The target was a cold shock domain-containing protein from Photobacterium.

Target sequence, possibly a single domain of the protein: MKTIAIVKWFDKERGHGFCNEFCVIKGDVISSNDVFIHYSDIESQGFKKLNKGELIKCSIVRTERGTQAREITRFVK

Starting antibody Fv, numbered sequentially along each chain: VH: QVQLQESGPGLVKPSETLSLTCSVSGASITQDAWIWIRQPAGKGLEWIGRFHSYTGTDYNPSLRSRVTMSVDTSKNQFSLKLTSVTAADTAVYYCARSNFRSPDHDVFDYWGQGTLVTVSS VL: DIQMTQSPATLSASVGDRVSITCRASQSIDDKLAWYQQKPGKAPKLLIYKASTLQSGVPSRFSGSGSGSEFTLTISSLQPDDFAIYYCQQYKSLPITFGQGTKVEIK

Structure prediction before any mutation:
């Protein structure tokens, strides 16, 4: 089940970052809880990078390490 | 307030294993990045490695063959082992913390006081 | 590995002087540069990160500037508490590397 998140930051050199779940209708985050992004979970045909403020579609899962985004694709409004 | 304290033997014989532990208070070890850094007497700082629960461990390539870091979450501690030591490994060893949730995630805002380890016969 | 080179190695100054220390990276590190102060027998203390952002609790007489491969730490009016060794650190790429240090001492 996919949801929308906003990229808080992503370090393309290190291949990780964080995002927050985002409500498109309200134009604001749903939660201040940080969700981890790893570059290997970005489903991309090109460069695996994300920009601060970019909207993404992802599955948010809870792992033994913490909350993480999976199956990440860019969201086009 | 985050506090870090290094502990372990101050004297290690050549060819043996240096083993240190950092005890953390005021923060959970699962939340941030945890680092070992060393400084030979009168010399500069050398980054040894970093641990974070999401990304695992990264080691300085110059030490990777001899270094192991480990974590004990139940004791809120992380540890360093450096094998096959020589006199060149004599240094003050620091543990440190960085805010992994910041885009400036390899900046060390909290440090232990340091512990001198001497490698000598 | 990204090498960090500081200059000068030693800087003699008087209380009240404006002093500057430079740090050069062997390749661009954008703004991923931190500055530390270390006094004898003590751990380093973070002063500045992201080239120019002051760490909380650090006096405003400290400032940082630069981007890319050349950076400067400035102390606008040197105080007795500022006689120490200063290190720069890049955090653009692993392994993390430090400059060799600059000792600021009493003239």
């Amino acid at each position: 089940m996919k949801t929308i998140a906003i990229v808080k930051w992503f370090d393309k050199e290190r291949g990780h970052g964080f995002c927050n779940e985002f409500c498109v209708i309200k134009g604001d985050v749903i939660s201040s809880n940080d969700v981890f992004i790893h570059y290997s979970d970005i489903e991309s045909q090109g460069f695996k990078k994300l920009n601060k403020g970019e909207l993404i579609k992802c599955s948010i899962v809870r792992t033994e390490r913490g909350t993480q985004a999976r199956e990440i694709t860019r969201f086009v409004k | 307030q985050v506090q870090l304290q290094e502990s372990g033997p101050g004297l290690v014989k050549p060819s043996e294993t240096l083993s240190l532990t950092c005890s953390v208070s005021g923060a959970s070890i699962t939340q941030d990045a945890w680092i070992w850094i060393r400084q030979p007497a009168g010399k500069g700082l050398e980054w040894i490695g970093r641990f974070h629960s999401y990304t695992g461990t990264d080691y300085n390539p110059s030490l990777r063959s001899r270094v192991t870091m480990s974590v004990d979450t139940s004791k809120n501690q992380f540890s360093l082992k450096l094998t096959s030591v020589t006199a060149a490994d004599t240094a003050v060893y620091y543990c440190a913390r960085s805010n992994f949730r910041s885009p400036d995630h390899d900046v060390f805002d909290y440090w232990g006081q340091g512990t001198l380890v001497t490698v000598s016969s | 590995d990204i090498q960090m080179t500081q200059s000068p190695a030693t800087l003699s100054a008087s209380v009240g002087d404006r002093v500057s220390i430079t740090c050069r990276a062997s390749q661009s590190i954008d703004d991923k540069l931190a500055w530390y102060q270390q006094k004898p027998g003590k751990a380093p203390k973070l002063l500045i990160y992201k080239a120019s952002t002051l760490q909380s609790g650090v006096p405003s007489r400290f400032s940082g500037s630069g981007s890319g491969s050349e950076f400067t730490l400035t102390i606008s009016s040197l105080q007795p508490d500022d006689f120490a060794i200063y290190y720069c650190q890049q955090y653009k790429s692993l392994p993390i590397t430090f400059g060799q240090g600059t000792k600021v001492e009493i003239k």

All structures, and all verdicts on whether a change helped or hurt binding, were computed rather than measured.

## Variant 1: heavy-chain 53 and 102

Heavy-chain Ser53 to Gln was paired with heavy-chain Ser102 to Leu. Ser53, in CDR-H2, had only brushed target Arg65, and Ser102, in CDR-H3, had grazed target Trp9. The pair came out behind the starting design in the prediction, so that design remained the incumbent. Gln53 lay against Arg65 and hydrogen-bonded to its backbone, while Leu102 still hardly reached Trp9. These contacts did not explain the decline, and neither change could be blamed individually.

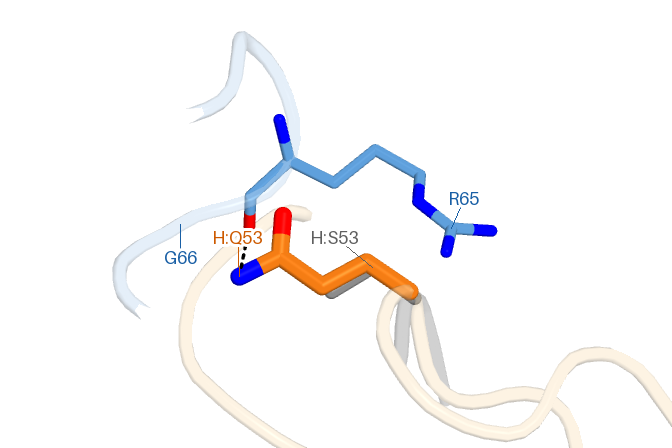
Heavy-chain Ser53 to Gln near target Arg65 and Gly66, with the old side chain in gray, the new one in orange and target residues in blue. Throughout, dashed lines are the polar contacts of just the one model drawn; a bond that most other predictions lack is treated as absent in the text.

## Variant 2: heavy-chain 100

The change was heavy-chain Phe100 to Tyr, in CDR-H3. The phenylalanine had rested on His16, Phe18 and Phe36, an aromatic patch on the target's strands. This variant scored below the incumbent and was dropped. Tyr100 hydrogen-bonded to His16 and stayed against His16 and Phe18, but lost Phe36. The hydroxyl may have added length and polarity that this largely nonpolar spot accommodated poorly.

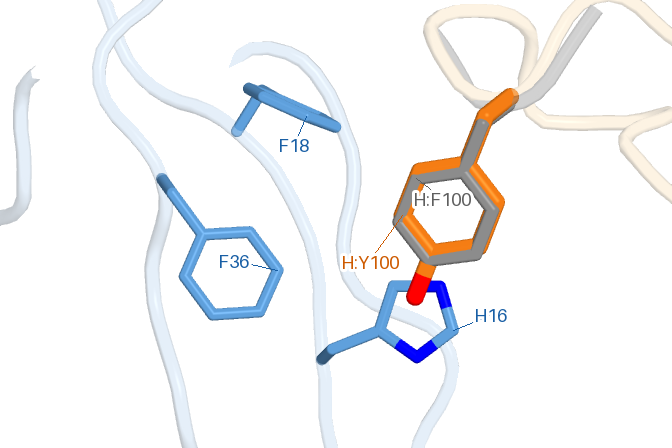
Heavy-chain Phe100 to Tyr beside target His16, Phe18 and Phe36.

## Variant 3: heavy-chain 100 and 103

Heavy-chain Phe100 to Leu came with heavy-chain Pro103 to Glu. Phe100 had covered the aromatic patch, and Pro103 had leaned on target Trp9. The combination was predicted to be tolerated, roughly tying the incumbent without replacing it. Leu100 kept only Phe18, and Glu103 still met Trp9. Elsewhere, heavy-chain Thr55 reached target His16, and heavy-chain Tyr54 lost its hydrogen bond to the backbone of target Thr67. A ring at position 100 thus seemed dispensable, although the two changes could have offset each other.

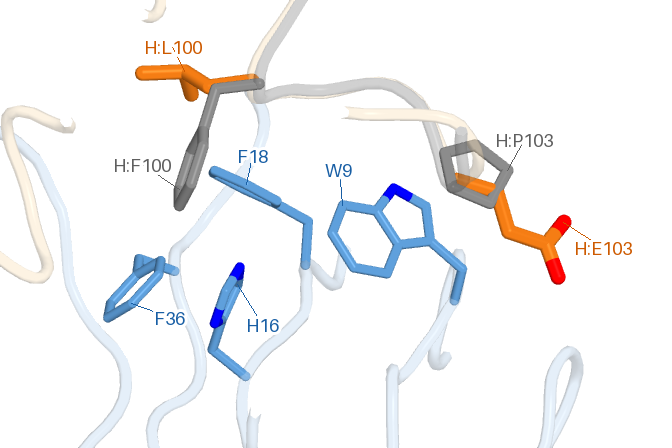
Heavy-chain Phe100 to Leu and Pro103 to Glu, with target Trp9, His16, Phe18 and Phe36.

## Variant 4: light-chain 91

Light-chain Tyr91 to Phe removed a hydroxyl from a CDR-L3 residue whose backbone hydrogen-bonded to target Arg14. The result was inferior by the score and was not kept. Phe91 preserved that bond, and the heavy-chain Ser53 backbone gained one to target Arg65. Nothing in the contacts accounted for the loss, though the hydroxyl may have helped support the antibody's own loops.

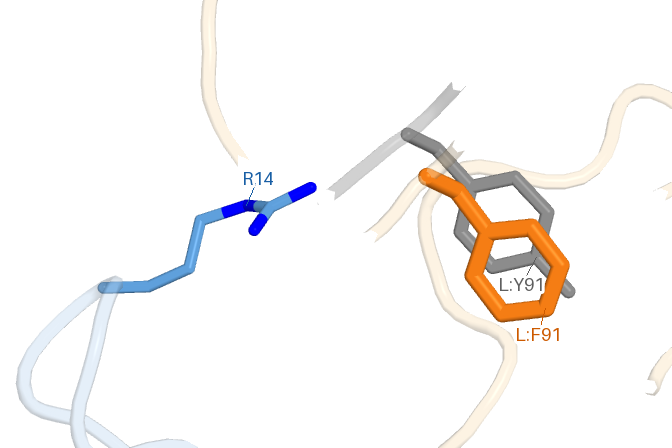
Light-chain Tyr91 to Phe next to target Arg14.

## Variant 5: heavy-chain 100 and light-chain 93

This variant combined heavy-chain Phe100 to Val with light-chain Ser93 to Tyr. Phe100 had sat on target His16, Phe18 and Phe36, whereas Ser93 had only skimmed the target loop residues Glu13 and Arg14. Together the changes were predicted to boost binding, and the variant became the incumbent.

Val100 made only glancing contact with Trp9 and Phe18, while Tyr93 settled against Glu13. Heavy-chain Thr55 picked up His16. Heavy-chain Tyr54 left target Gly66 and moved its hydrogen bond from the backbone of Thr67 to that of Arg65. The tyrosine may have supplied useful surface at the loop, or the smaller valine may have let CDR-H2 seat differently. Neither change was tested alone.

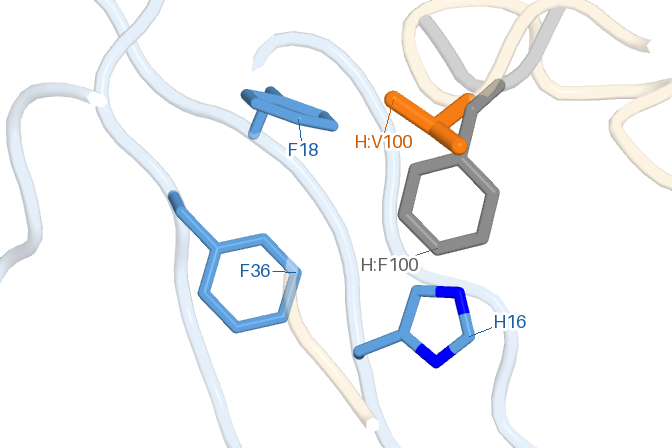
Heavy-chain Phe100 to Val beside target His16, Phe18 and Phe36.

## Variant 6: heavy-chain 101

Next came heavy-chain Arg101 to Tyr. In the incumbent, this CDR-H3 arginine lay on target Phe18 and hydrogen-bonded through its backbone to Trp9. Its salt bridge to target Asp34, present in the starting design, was already gone. Tyrosine came out ahead in the prediction and was carried forward. It retained both interactions and also pressed against Asp34. A broad, rigid ring probably covered this surface better than a flexible, charged chain without a salt-bridge partner.

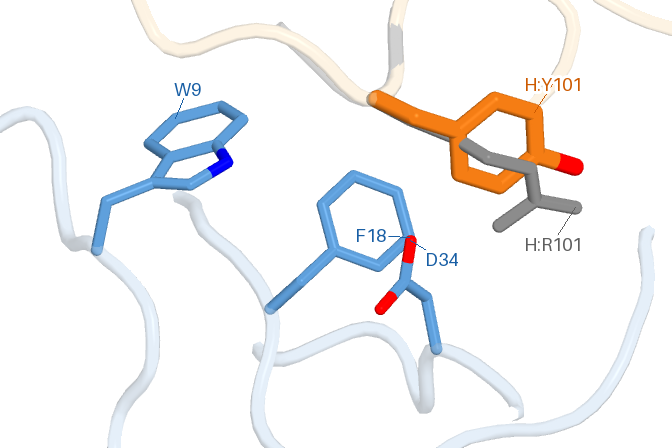
Heavy-chain Arg101 to Tyr among target Trp9, Phe18 and Asp34.

## Variant 7: heavy-chain 56

Heavy-chain Gly56 to Asn altered a CDR-H2 residue that had no consistent contact with the target. The variant scored far below the incumbent and was discarded. It could not be placed reliably on the target, leaving no new contacts to interpret. Glycine may have allowed a backbone shape or close fit that positioned the neighboring heavy-chain Tyr54 and Thr55.

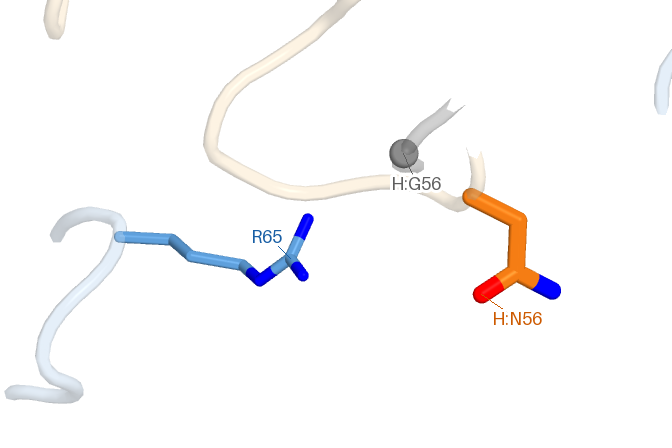
Heavy-chain Gly56 to Asn near target Arg65, with the variant laid onto the earlier design's pose.

## Variant 8: heavy-chain 101

Heavy-chain Tyr101 to Val replaced the residue that spanned target Phe18 and Asp34 and bonded through its backbone to Trp9. This was predicted to be severely damaging, and Tyr101 stayed. No trustworthy binding arrangement emerged. Arginine and tyrosine had both reached Phe18, so the short, branched valine plausibly lacked the necessary length.

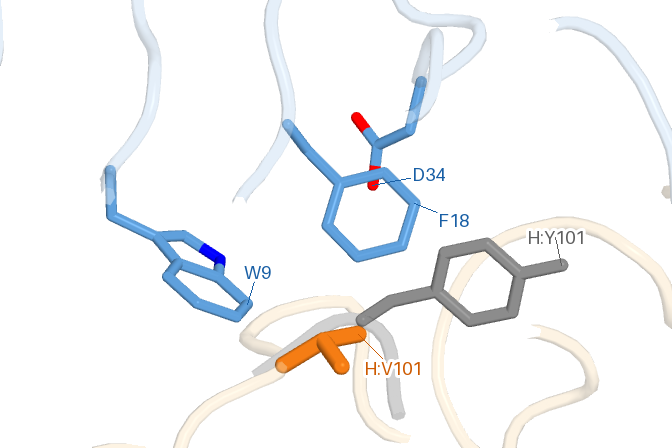
Heavy-chain Tyr101 to Val with target Trp9, Phe18 and Asp34.

## Variant 9: light-chain 94

In CDR-L3, light-chain Leu94 to Phe changed a side chain that lay against target Arg14. The prediction put this variant behind the incumbent, which was retained. Phe94 touched the same arginine and found no further partner. Aromatic rings often pair well with arginine, but this one may have been too bulky for a site also occupied by heavy-chain His105 and Asp106.

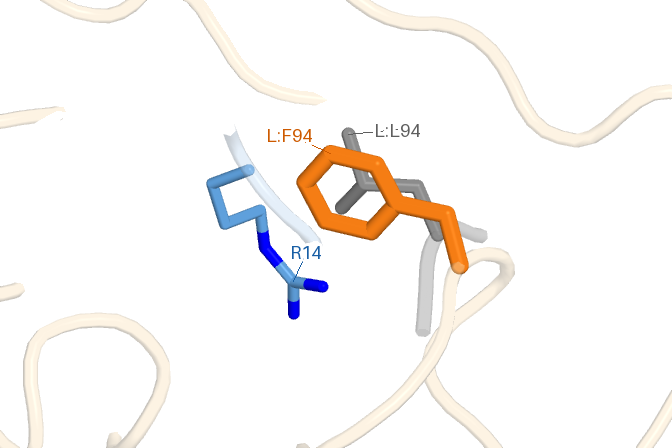
Light-chain Leu94 to Phe beside target Arg14.

## Variant 10: heavy-chain 102 and light-chain 94

Heavy-chain Ser102 to Leu was combined with light-chain Leu94 to Asp. The serine had grazed target Trp9, and the leucine had flanked target Arg14. The pair was predicted to diminish binding sharply and was set aside. The modelled complex was too uncertain to show whether Asp94 formed a salt bridge. Losing nonpolar cover beside Arg14 could have been costly, as could enlarging position 102, but the effects could not be separated.

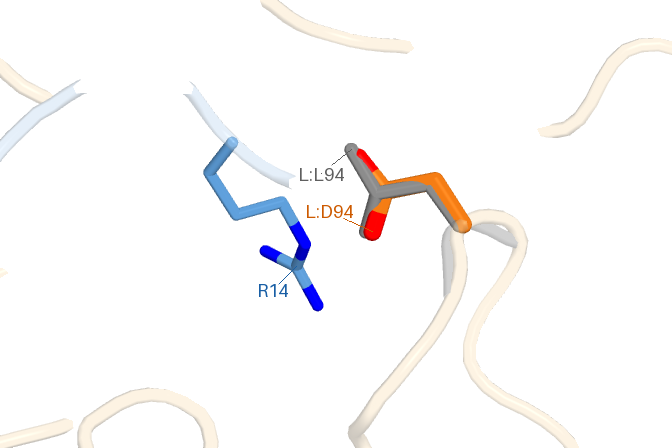
Light-chain Leu94 to Asp near target Arg14, with the variant laid onto the earlier design's pose.

## Variant 11: heavy-chain 54

The change was heavy-chain Tyr54 to Asp, at a CDR-H2 position that bridged target Phe18, Phe36 and Arg65. It proved far inferior by the score, and the incumbent stood. The antibody adopted a different pose, with Asp54 only faintly touching Trp9 and Phe18. A short, charged side chain was probably a poor substitute for a ring against the target's phenylalanines, even with Arg65 nearby.

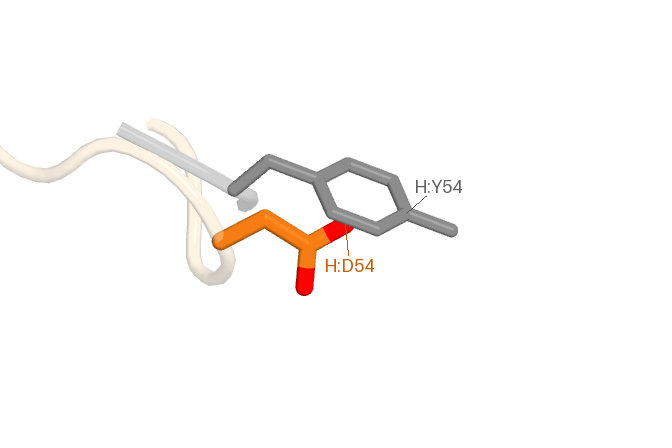
Heavy-chain Tyr54 to Asp, with the old binder laid onto the new pose and no target residue close enough to be drawn.

## Variant 12: light-chain 94

Light-chain Leu94 to Trp put the largest aromatic side chain where leucine had rested on target Arg14. The variant fell far behind in the prediction and was not adopted. Trp94 still contacted Arg14, so the contacts alone offered no explanation. The decline from leucine through phenylalanine to tryptophan suggested limited room.

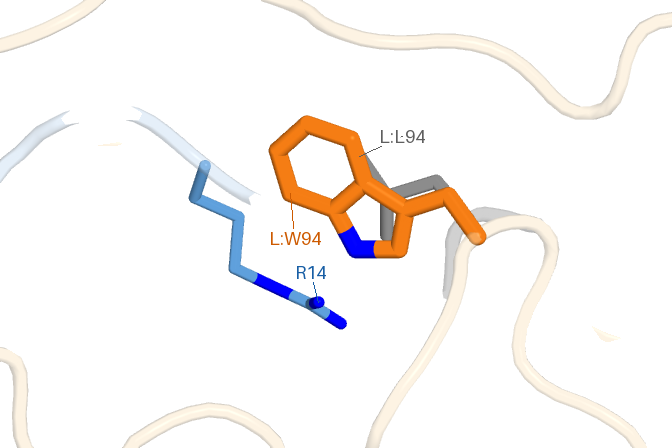
Light-chain Leu94 to Trp beside target Arg14.

## Variant 13: heavy-chain 55

Heavy-chain Thr55 to Ile changed a CDR-H2 residue in contact with target His16 and Phe36. It scored about level with the incumbent, so threonine remained. Ile55 met the same residues. Both side chains branch at the beta carbon, and that shared shape appeared to matter more than the hydroxyl.

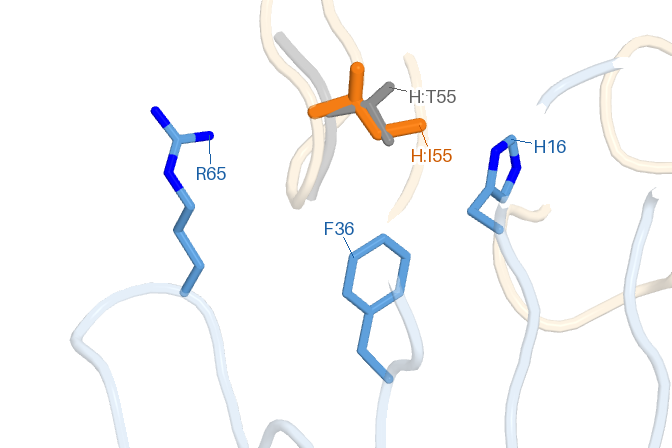
Heavy-chain Thr55 to Ile near target His16, Phe36 and Arg65.

## Variant 14: heavy-chain 102

Heavy-chain Ser102 to Tyr enlarged a residue that lay just within reach of target Trp9. A steep loss of binding was predicted, and the change was rejected. The variant yielded no dependable pose. Both variants containing Leu102 had also lost ground, albeit alongside other changes, so a small residue may have been needed to preserve the shape or fit of CDR-H3.

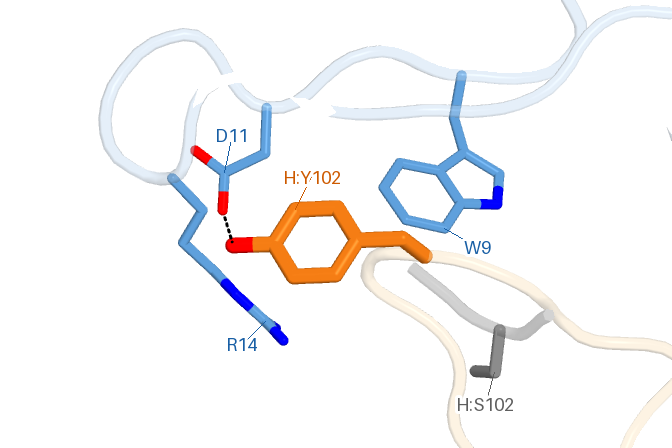
Heavy-chain Ser102 to Tyr near target Trp9, Asp11 and Arg14.

## Variant 15: heavy-chain 54

Heavy-chain Tyr54 to Val shortened the side chain lying across target Phe18, Phe36 and Arg65. This scored far below the incumbent, which stayed in place. Val54 kept Phe36 and hydrogen-bonded through its backbone to Arg65, but no longer packed against Phe18 or Arg65. Light-chain Lys92 gained contact with target Glu13. Taken with the aspartate result, this suggested that position 54 needed the reach and flat face of a ring, beyond mere hydrophobicity.

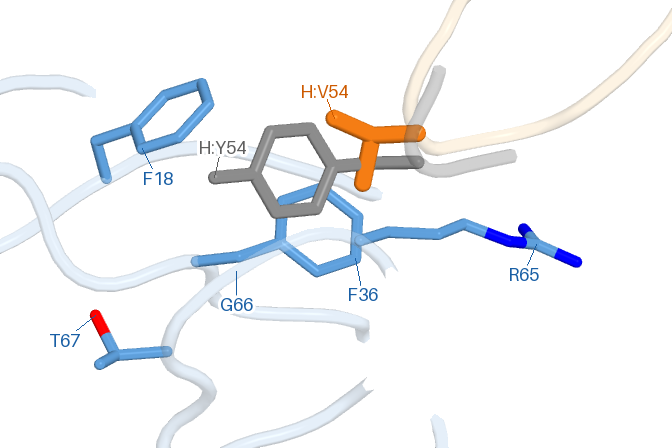
Heavy-chain Tyr54 to Val with target Phe18, Phe36, Arg65, Gly66 and Thr67.

## The resulting design

The best design overall was variant 6, carrying heavy-chain Phe100 to Val, heavy-chain Arg101 to Tyr and light-chain Ser93 to Tyr. It came out ahead of the starting design in the prediction, with moderate confidence in its modelled interface.

Final sequence: VH: QVQLQESGPGLVKPSETLSLTCSVSGASITQDAWIWIRQPAGKGLEWIGRFHSYTGTDYNPSLRSRVTMSVDTSKNQFSLKLTSVTAADTAVYYCARSNVYSPDHDVFDYWGQGTLVTVSS VL: DIQMTQSPATLSASVGDRVSITCRASQSIDDKLAWYQQKPGKAPKLLIYKASTLQSGVPSRFSGSGSGSEFTLTISSLQPDDFAIYYCQQYKYLPITFGQGTKVEIK

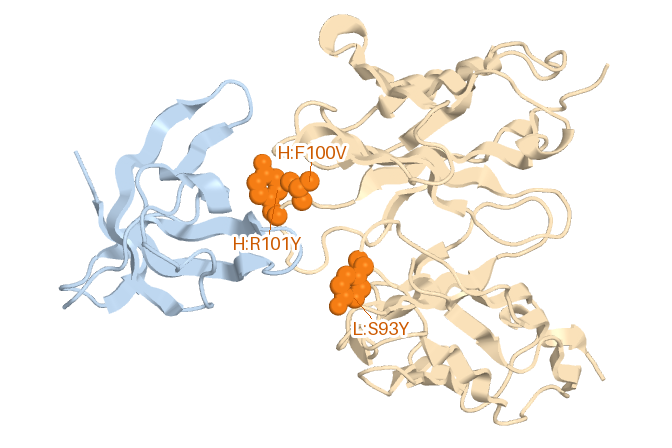
The whole final complex, with the target in pale blue, the antibody in pale orange and the side chains that differ from the start as orange spheres.

## What the predictions favored

On the target's aromatic strands, the predictions favored large rings at heavy-chain 54 and 101. Tyr54 covered target Phe18, Phe36 and Arg65, while Tyr101 covered Phe18 and Asp34 and bonded through its backbone to Trp9. Heavy-chain 55 accepted threonine or isoleucine against His16 and Phe36. Heavy-chain 100 did not need a ring, although valine there was favored only in combination with light-chain Tyr93, which contacted target Glu13.

The other modelled anchor was target Arg14. It formed a salt bridge with heavy-chain Asp106, hydrogen-bonded to the backbones of light-chain Tyr91 and Lys92, and lay against light-chain Leu94, where a medium-sized aliphatic side chain fared best. Heavy-chain His105 touched both Arg14 and Trp9 and hydrogen-bonded to target Asp11. Neither His105 nor Asp106 was varied, so their importance rested on the model's contacts alone.

The predictions argued against short side chains at heavy-chain 54 and 101, tyrosine at heavy-chain 100, aromatic bulk at light-chain 94 and removal of the light-chain Tyr91 hydroxyl. They also favored keeping heavy-chain Gly56 and Ser102 small, even though both made little or no contact with the target.